User: The target is a DUF3006 domain-containing protein from Bacillaceae.

Target sequence: MAIYTVDSVEDGIAHLLLRENESISIHVEAEQLPGIKEGDIIEAKVTGRKVTSFKKLEKQTNNAKAYARELMQKLMKKNQK

Starting antibody Fv: VH: QVQLVQSGAEVKKPGSSVKVSCKASGGSFRTSFISWVRQAPGQGLEWMGWIIPLLDLTNYAQKFQGRVIITADESSNTAYMELNSLKSEDTAVYYCAKSRPFRLRELLGGGRYYLDIWGQGTMVTVSS VL: DIVLTQTPLSLPVSLGDQASISCRSSQSLLDDDGDSYLHWYLQKPGQSPKLLIYKASNRYSGVPDRFSGSGSGTDFTLKISRVEAEDLGVYFCSQTTITGPATFGAGTKLELK

The predicted pose of the binder on its target:
Amino acid sequence: MAIYTVDSVEDGIAHLLLRENESISIHVEAEQLPGIKEGDIIEAKVTGRKVTSFKKLEKQTNNAKAYARELMQKLMKKNQK
Amino acid sequence: QVQLVQSGAEVKKPGSSVKVSCKASGGSFRTSFISWVRQAPGQGLEWMGWIIPLLDLTNYAQKFQGRVIITADESSNTAYMELNSLKSEDTAVYYCAKSRPFRLRELLGGGRYYLDIWGQGTMVTVSS
Amino acid sequence: DIVLTQTPLSLPVSLGDQASISCRSSQSLLDDDGDSYLHWYLQKPGQSPKLLIYKASNRYSGVPDRFSGSGSGTDFTLKISRVEAEDLGVYFCSQTTITGPATFGAGTKLELK
């Protein structure tokens, strides 16, 4: 089991980035991850290109989004005069 | 192929509102900047604002603050631009445009964008 | 807001001519990586803008190699080595940032003499 970020979902393929090292990526068929969206953080067991189990980490997903939103709003405020 | 398809032309009276839709097909929707840009007849391009659907975060040009609302519906990959209190000078073609998908890290590191895919435009005519 | 000043506003040419369009920014467009987020679009009558050049000098997919962009920081140039009929229209430079408004130059109309 490892933690991934869902980087993209295109043409039936999900691109997963290993959260501890985003230079490591894997591609799996999106049908193996029903209900996932770009930006989701998941815990999954992946063997080759096959997902044998997964779950969405809702709290970590929401926390990452909230953090990103706050940082962006700070950047936007710095340039508004 | 990535495409943006906009809703059809509209004729409106002064003081009313318009809501233009922009449906994305292909490519990533929620990890992109979706911008709205308008062009009055015979004139240049004017940026109105953008939305990042992933973050539900908007940025509006000061000229349109308080009159424009940009939203996104991720279930349908559709962005919307609503412009209120219409005036005759709001007569224009309204374009949506989309950036390439970003990674969250790139965005937070002070990332920048460019608009590569544009919708076909929606003519909005405001007349009495 | 960042102001982009294009010159000339009208550029009459004959087919086969070289054309050159300037865009000057009121502020530096360099980012921390050395990229300048200045882009060039062509808009033909009745059409939406089409991306030609992104980040000052990168040709977008499908754009002929007779188009080239150059410059950095505040001064940018679009060149067309041999103008063809399909190149006629209005050219816009544009800059983008996540922290402020995107802005456009006023446009340069490339038209036959």
């Amino acid at each position: 089991m490892a933690i991934y970020t869902v980087d993209s979902v295109e043409d039936g393929i999900a691109h997963l980035l290993l959260r501890e090292n985003e230079s490591i990526s894997i591609h799996v068929e999106a049908e193996q991850l029903p209900g996932i969206k770009e930006g989701d953080i998941i815990e999954a067991k992946v063997t080759g290109r096959k997902v044998t189990s997964f779950k969405k980490l809702e709290k970590q997903t929401n926390n990452a989004k909230a953090y990103a939103r706050e940082l962006m709003q700070k950047l936007m405020k710095k340039n508004q005069k | 192929q990535v495409q943006l398809v906009q809703s059809g032309a509209e004729v409106k009276k002064p003081g009313s509102s318009v809501k233009v839709s922009c449906k994305a097909s292909g490519g990533s929707f929620r990890t992109s900047f979706i911008s709205w840009v308008r062009q009055a007849p015979g004139q240049g391009l004017e940026w109105m604002g953008w939305i990042i659907p992933l973050l539900d975060l908007t940025n509006y040009a000061q000229k349109f603050q308080g009159r424009v609302i940009i939203t996104a519906d991720e279930s349908s990959n559709t962005a919307y631009m609503e412009l209120n209190s219409l005036k005759s000078e709001d007569t224009a073609v309204y374009y949506c445009a989309k950036s390439r998908p970003f990674r969250l890290r790139e965005l937070l590191g002070g990332g920048r964008y460019y608009l590569d895919i544009w919708g076909q435009g929606t003519m909005v005519t405001v007349s009495s | 807001d960042i102001v982009l000043t294009q010159t000339p506003l009208s550029l009459p040419v004959s087919l086969g001519d070289q054309a050159s369009i300037s865009c000057r920014s009121s502020q530096s467009l360099l980012d921390d990586d050395g990229d300048s987020y200045l882009h060039w679009y062509l808009q033909k009558p009745g059409q939406s803008p089409k991306l030609l050049i992104y980040k000052a000098s990168n040709r977008y997919s499908g754009v002929p190699d007779r188009f080239s962009g150059s410059g950095s920081g505040t001064d940018f140039t679009l060149k067309i080595s041999r103008v063809e009929a399909e190149d006629l229209g209005v050219y816009f430079c544009s800059q983008t940032t996540i922290t402020g408004p995107a802005t456009f130059g006023a446009g340069t109309k490339l038209e036959l003499k």

Model: Every structure and binding effect described here is a computational prediction, not a measurement.

User: Explain what H:p.Gly27Ser/H:p.Leu54Glu does to binding.

Model: H: and L: mark the antibody's sequentially numbered heavy and light chains; unprefixed residues are the target's. H:Gly27 has no stable contact, and H:Leu54 in CDR-H2 rests against Lys65. The pair is predicted to impair binding severely. H:Glu54 forms a salt bridge with Lys65, but H:Ser28 loses its hydrogen bond to Glu38. That nearby acid may repel the new glutamate.

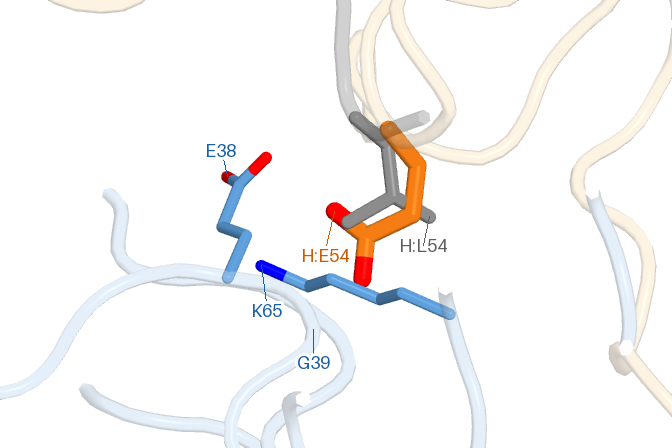
H:p.Leu54Glu near Glu38, Gly39 and Lys65, with the old side chain gray, the new one orange and target residues blue. Throughout, dashed lines are the polar contacts of just the one model drawn; the discussion ignores those that don't recur across predictions.

User: What does H:p.Leu108Pro/L:p.Ser36Asp/L:p.Thr96Gly/L:p.Gly100Ser do to affinity?

Model: Only H:Leu108, in CDR-H3, touches the target, at Ala68 and Leu71. Predicted affinity holds about steady. Proline just grazes Leu71 and Leu75, suggesting the leucine's packing is dispensable. The starting design stays.

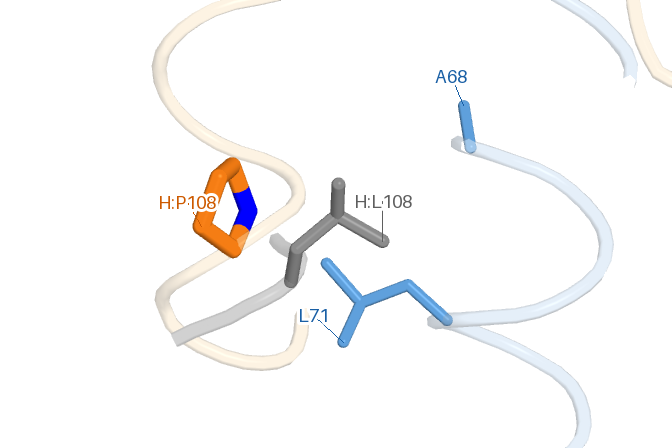
H:p.Leu108Pro beside Ala68 and Leu71.

User: Could H:p.Leu57Asn/H:p.Arg105Tyr weaken the interaction?

Model: H:Leu57 lies against helical Arg69, Met72 and Gln73, while H:Arg105 pairs with Glu22. Yes, the prediction is much weaker binding. No reliable pose emerges, but polar asparagine plausibly suits the Met72 surface poorly.

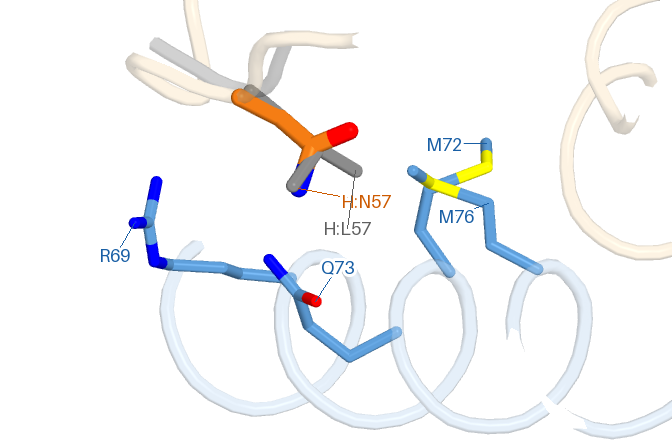
H:p.Leu57Asn with Arg69, Met72, Gln73 and Met76.

User: What happens to binding with H:p.Arg30Lys/H:p.Leu54Trp?

Model: H:Arg30 in CDR-H1 leans on Lys37 and Glu38, hydrogen-bonding to the latter's backbone; H:Leu54 meets Lys65. Predicted binding goes down. Tryptophan reaches Gly39 and Lys65, but lysine only brushes Lys37. Losing arginine's hold on this loop may outweigh the added packing.

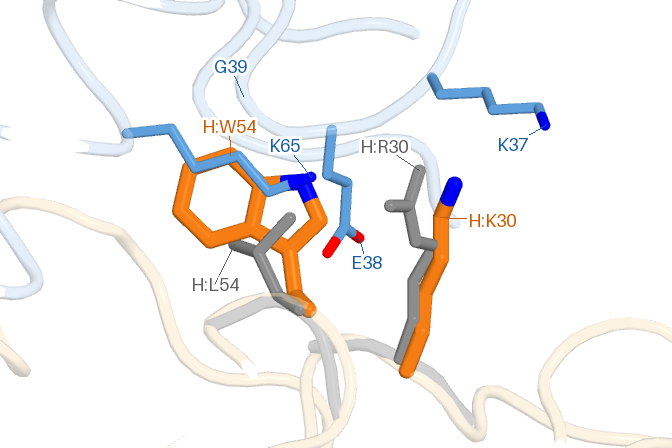
H:p.Arg30Lys/H:p.Leu54Trp near Lys37, Glu38, Gly39 and Lys65.

User: Does H:p.Ser28Thr/H:p.Leu54Gln/H:p.Leu57Ala/H:p.Arg103Lys disrupt association?

Model: H:Ser28 bonds to Glu38, both leucines lie on the helix, and H:Arg103 skims Asp7 and His15. Yes, predicted association is badly disrupted, leaving no trustworthy pose. Both variants that replace H:Leu57 fail this way, hinting that its hydrophobic bulk matters.

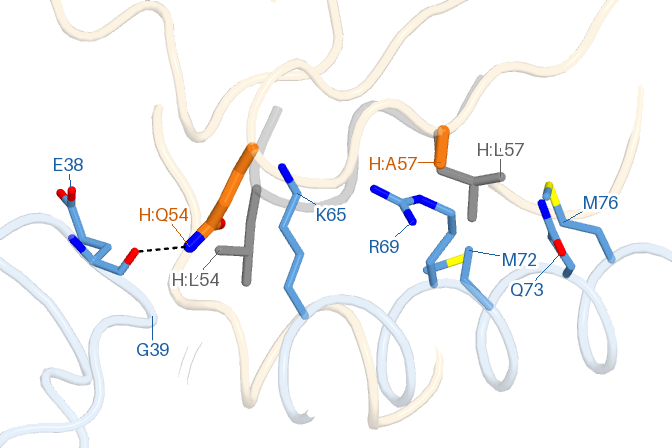
H:p.Leu54Gln/H:p.Leu57Ala near Lys65, Arg69, Met72 and Gln73.

User: Weaker or stronger: H:p.Leu54Ile/L:p.Thr99Val?

Model: H:Leu54 contacts Lys65; L:Thr99 in CDR-L3 touches Leu75 and hydrogen-bonds to Asn79. Stronger, by prediction, making this the best design so far. Isoleucine keeps Lys65, and valine keeps both neighbors without the hydrogen bond. Replacing a hydroxyl with a methyl may suit Leu75, though either substitution could be responsible.

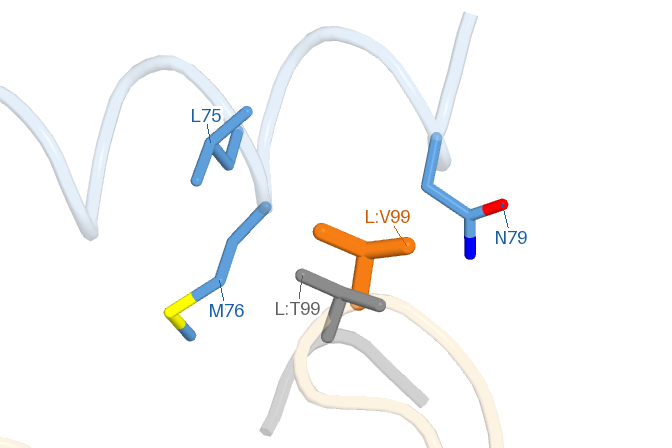
L:p.Thr99Val beside Leu75, Met76 and Asn79.

User: Explain what H:p.Leu104Asp/L:p.Val99Leu does to that design's binding.

Model: H:Leu104 sits on Ala64 and Lys65, and L:Val99 on Leu75 and Asn79. Computed binding is essentially unchanged. Aspartate pairs with Arg19 but approaches the like charge of Glu22, while L:Leu99 covers Met72, Leu75 and Met76. Gains and losses may cancel, and neither substitution is kept.

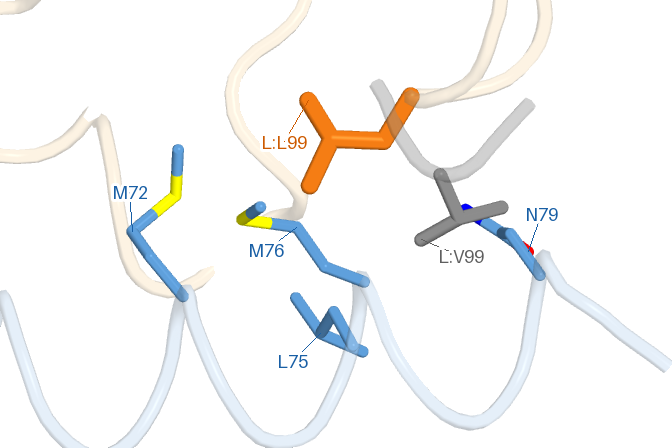
L:p.Val99Leu with Met72, Leu75, Met76 and Asn79.

User: What does H:p.Pro101Asn/H:p.Phe102Ile/H:p.Arg105Tyr/H:p.Glu106Gln do to affinity?

Model: Of these CDR-H3 residues, only H:Arg105 holds the target, through Glu22. The set raises predicted affinity, and all of it carries forward. H:Tyr105 settles among Thr5, Gly39, Ile41, Ala64 and Lys65, between strands and helix, and hydrogen-bonds to the Gly39 backbone. H:Asn101 bonds to Asp7, H:Ile102 grazes it, and H:Gln106 bonds to Glu22. Neutral amides probably suit these acids, though the credit cannot be divided. Tyrosine's fit here also points to H:Asn57 as the likelier problem in round three.

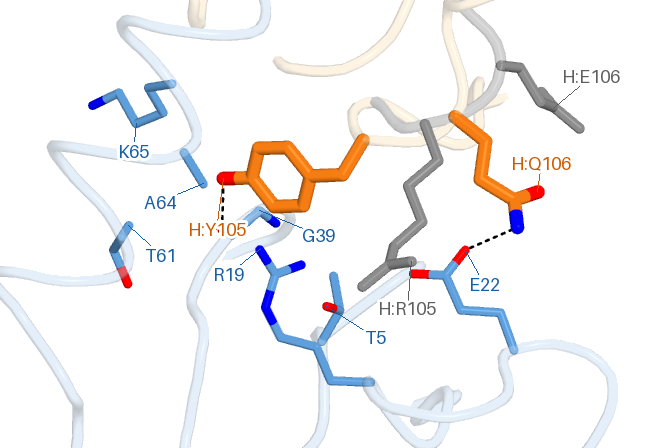
H:p.Arg105Tyr/H:p.Glu106Gln among Thr5, Glu22, Gly39, Ala64 and Lys65.

User: Could H:p.Asn101Ser/H:p.Tyr105Glu weaken the interaction?

Model: H:Asn101 bonds to Asp7, and H:Tyr105 fills the site beside Ile41. Yes, it is predicted to weaken it greatly. Serine makes only glancing contacts, and glutamate leaves the site and lies near Glu22. Lost packing and charge repulsion probably both contribute.

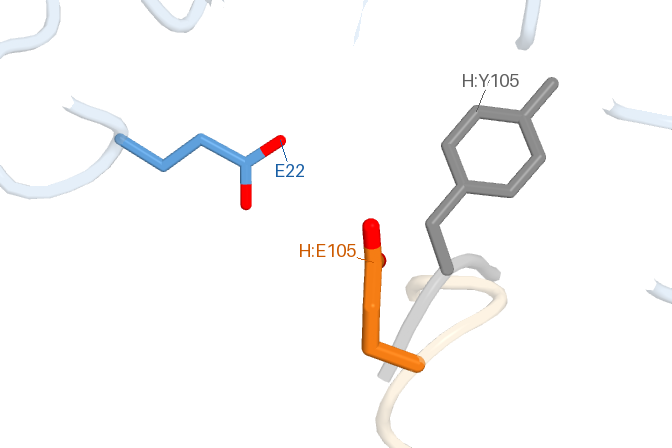
H:p.Tyr105Glu near Glu22.

User: What happens to binding with H:p.Phe33Ala/H:p.Tyr105Val/H:p.Leu108Pro/L:p.Ala102Arg?

Model: H:Tyr105 bridges strands and helix, H:Leu108 touches Leu71, and the others have no lasting contact. Predicted binding falls. Valine rests on Glu22 instead, and proline skims Leu71. Vacating the tyrosine's site is a likely cause.

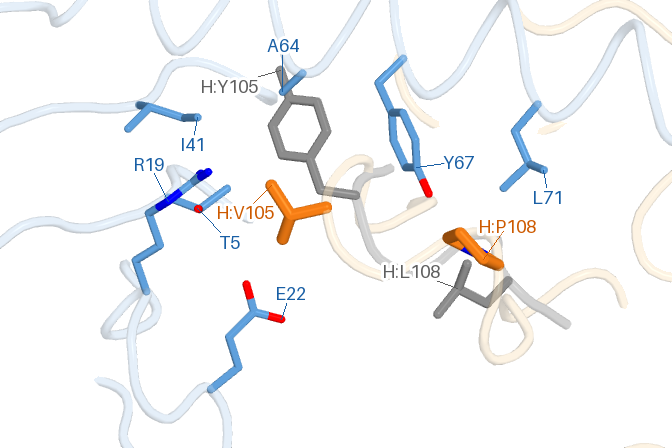
H:p.Tyr105Val/H:p.Leu108Pro with Glu22, Ile41, Ala64 and Leu71.

User: Does H:p.Leu55Glu/H:p.Asn59Val disrupt association?

Model: H:Leu55 nestles against Lys65, Ala68 and Arg69, its backbone bonding to Arg69; H:Asn59 touches Met76. Yes, the modelled disruption is large. The pose changes, with glutamate on Met72 and valine out of contact. Despite the basic neighbors, this spot seems to favor nonpolar packing against Ala68 and the long side-chain stems.

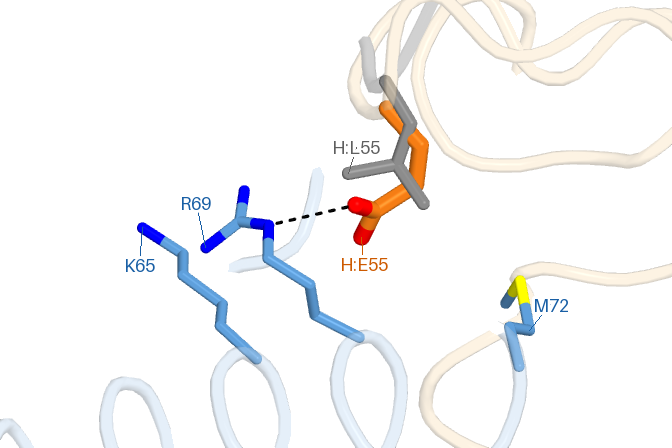
H:p.Leu55Glu with Lys65, Arg69 and Met72.

User: Weaker or stronger: H:p.Leu55Tyr/L:p.Ile98Phe?

Model: H:Leu55 has those same helix contacts, and L:Ile98 has no persistent partner in the best design so far. Weaker, as predicted. Tyrosine keeps the leucine's contacts and adds Met72, while phenylalanine reaches Met72, Leu75 and Met76. However, H:Ser28 loses its bonds to Glu10, so the larger rings may nudge the antibody out of position.

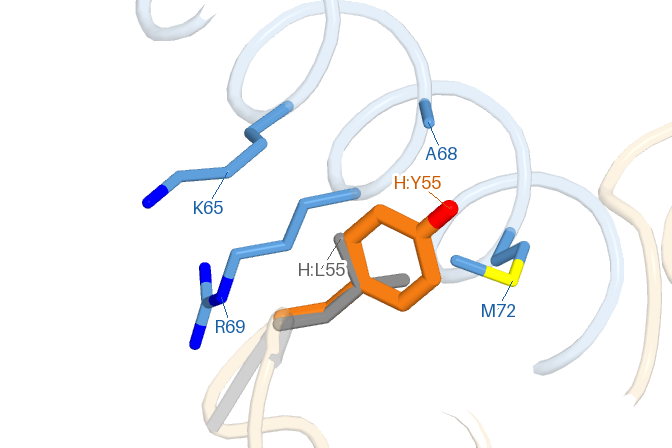
H:p.Leu55Tyr against Lys65, Ala68, Arg69 and Met72.

User: Explain what H:p.Leu108Pro/L:p.Asp32Ser does to binding.

Model: H:Leu108 touches Leu71, and L:Asp32 in CDR-L1 has no stable contact. The pair enhances predicted binding and becomes the best design so far. Proline sits on Leu75, serine stays clear, and H:Arg103 regains a salt bridge with Asp7. Proline may stiffen the loop, but earlier variants containing it show no gain, so context or the removed negative charge may matter.

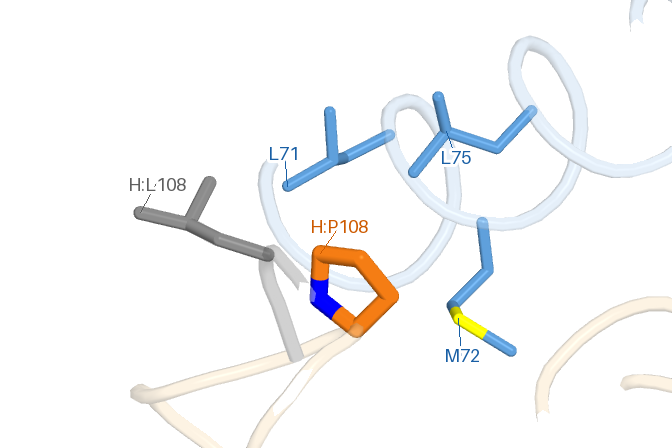
H:p.Leu108Pro beside Leu71, Met72 and Leu75.

User: What does H:p.Asn101Pro/H:p.Tyr105Arg/H:p.Gln106Glu/L:p.Val99Thr do to affinity?

Model: The heavy-chain residues hold Asp7, the Ile41 site and Glu22, respectively; L:Val99 covers Leu75, Met76 and Asn79. Restoring these starting residues sharply lowers predicted affinity. Arginine pairs with Glu22, close to the like charge of Arg19, and threonine bonds to Asn79, but proline and glutamate lose contact. The recovered bonds apparently cannot replace the tyrosine and amides.

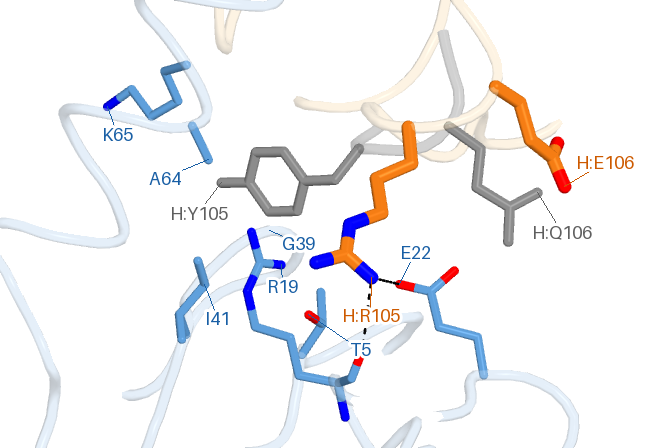
H:p.Tyr105Arg/H:p.Gln106Glu with Arg19, Glu22, Gly39 and Ile41.

User: Could H:p.Gly27Ser/H:p.Tyr105Phe weaken the interaction?

Model: H:Gly27 brushes Glu10, and H:Tyr105 bonds to the Gly39 backbone from its packed site. Yes, it is expected to weaken it. Phenylalanine keeps Thr5, Ile41 and Ala64 but lacks the hydroxyl for that bond, and H:Asn101 loses a bond to Asp7. The hydroxyl probably matters, although H:Ser27, which only grazes the target, also appears in the weaker variant of round one.

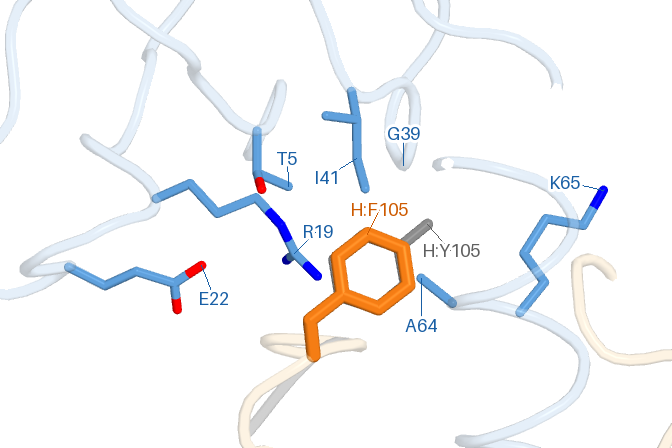
H:p.Tyr105Phe with Thr5, Gly39, Ile41 and Ala64.

User: What happens to binding with H:p.Asn101Pro/H:p.Tyr105Glu/H:p.Gln106Glu/L:p.Val99Thr?

Model: The outgoing residues engage Asp7, the Ile41 site, Glu22 and the helix around Leu75. Predicted binding drops steeply. H:Glu105 pairs with Arg19 but sits near Glu22, H:Glu106 loses contact, H:Pro101 makes only light contacts, and L:Thr99 keeps just Asn79. Again, a salt bridge seems a poor trade for packing and neutral hydrogen bonds.

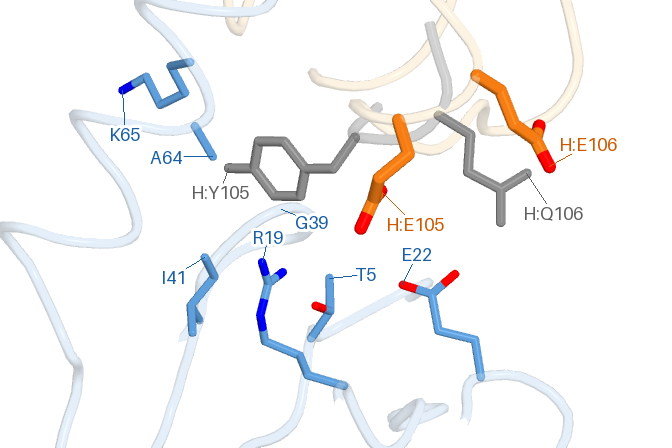
H:p.Tyr105Glu/H:p.Gln106Glu with Arg19, Glu22, Gly39 and Ile41.

User: Which design is best overall, and what does this target want?

Model: The round-thirteen design is best, with a confidently modelled interface and far better predicted binding than the start. It combines the substitutions of rounds six, eight and thirteen.

Final sequence: VH: QVQLVQSGAEVKKPGSSVKVSCKASGGSFRTSFISWVRQAPGQGLEWMGWIIPILDLTNYAQKFQGRVIITADESSNTAYMELNSLKSEDTAVYYCAKSRNIRLYQLPGGGRYYLDIWGQGTMVTVSS VL: DIVLTQTPLSLPVSLGDQASISCRSSQSLLDSDGDSYLHWYLQKPGQSPKLLIYKASNRYSGVPDRFSGSGSGTDFTLKISRVEAEDLGVYFCSQTTIVGPATFGAGTKLELK

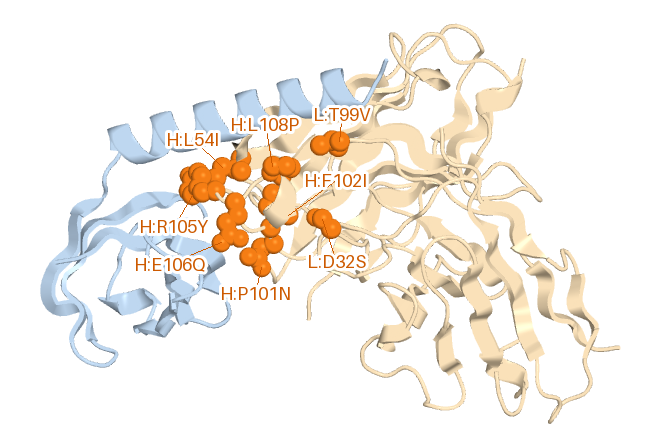
The final complex, with the target pale blue, the binder pale orange and side chains that differ from the start as orange spheres.

Along the helix from Lys65 to Asn79, the predictions favor moderately sized nonpolar side chains: H:Ile54, H:Leu55, H:Leu57 and L:Val99, with H:Pro108 fitting against Leu75. Between helix and strands they favor H:Tyr105, which offers both a ring for packing and a hydroxyl for the Gly39 backbone. Facing Asp7 and Glu22 they favor the amides H:Asn101 and H:Gln106, supported by H:Arg103, while H:Arg30 holds the Glu38 loop.

They disfavor variants with glutamate at H:54, H:55 or H:105, large rings at H:54 or H:55, or small or polar residues at H:57, even where a new salt bridge or extra contact appears. Because every round changes several residues, these preferences remain inferences from combinations.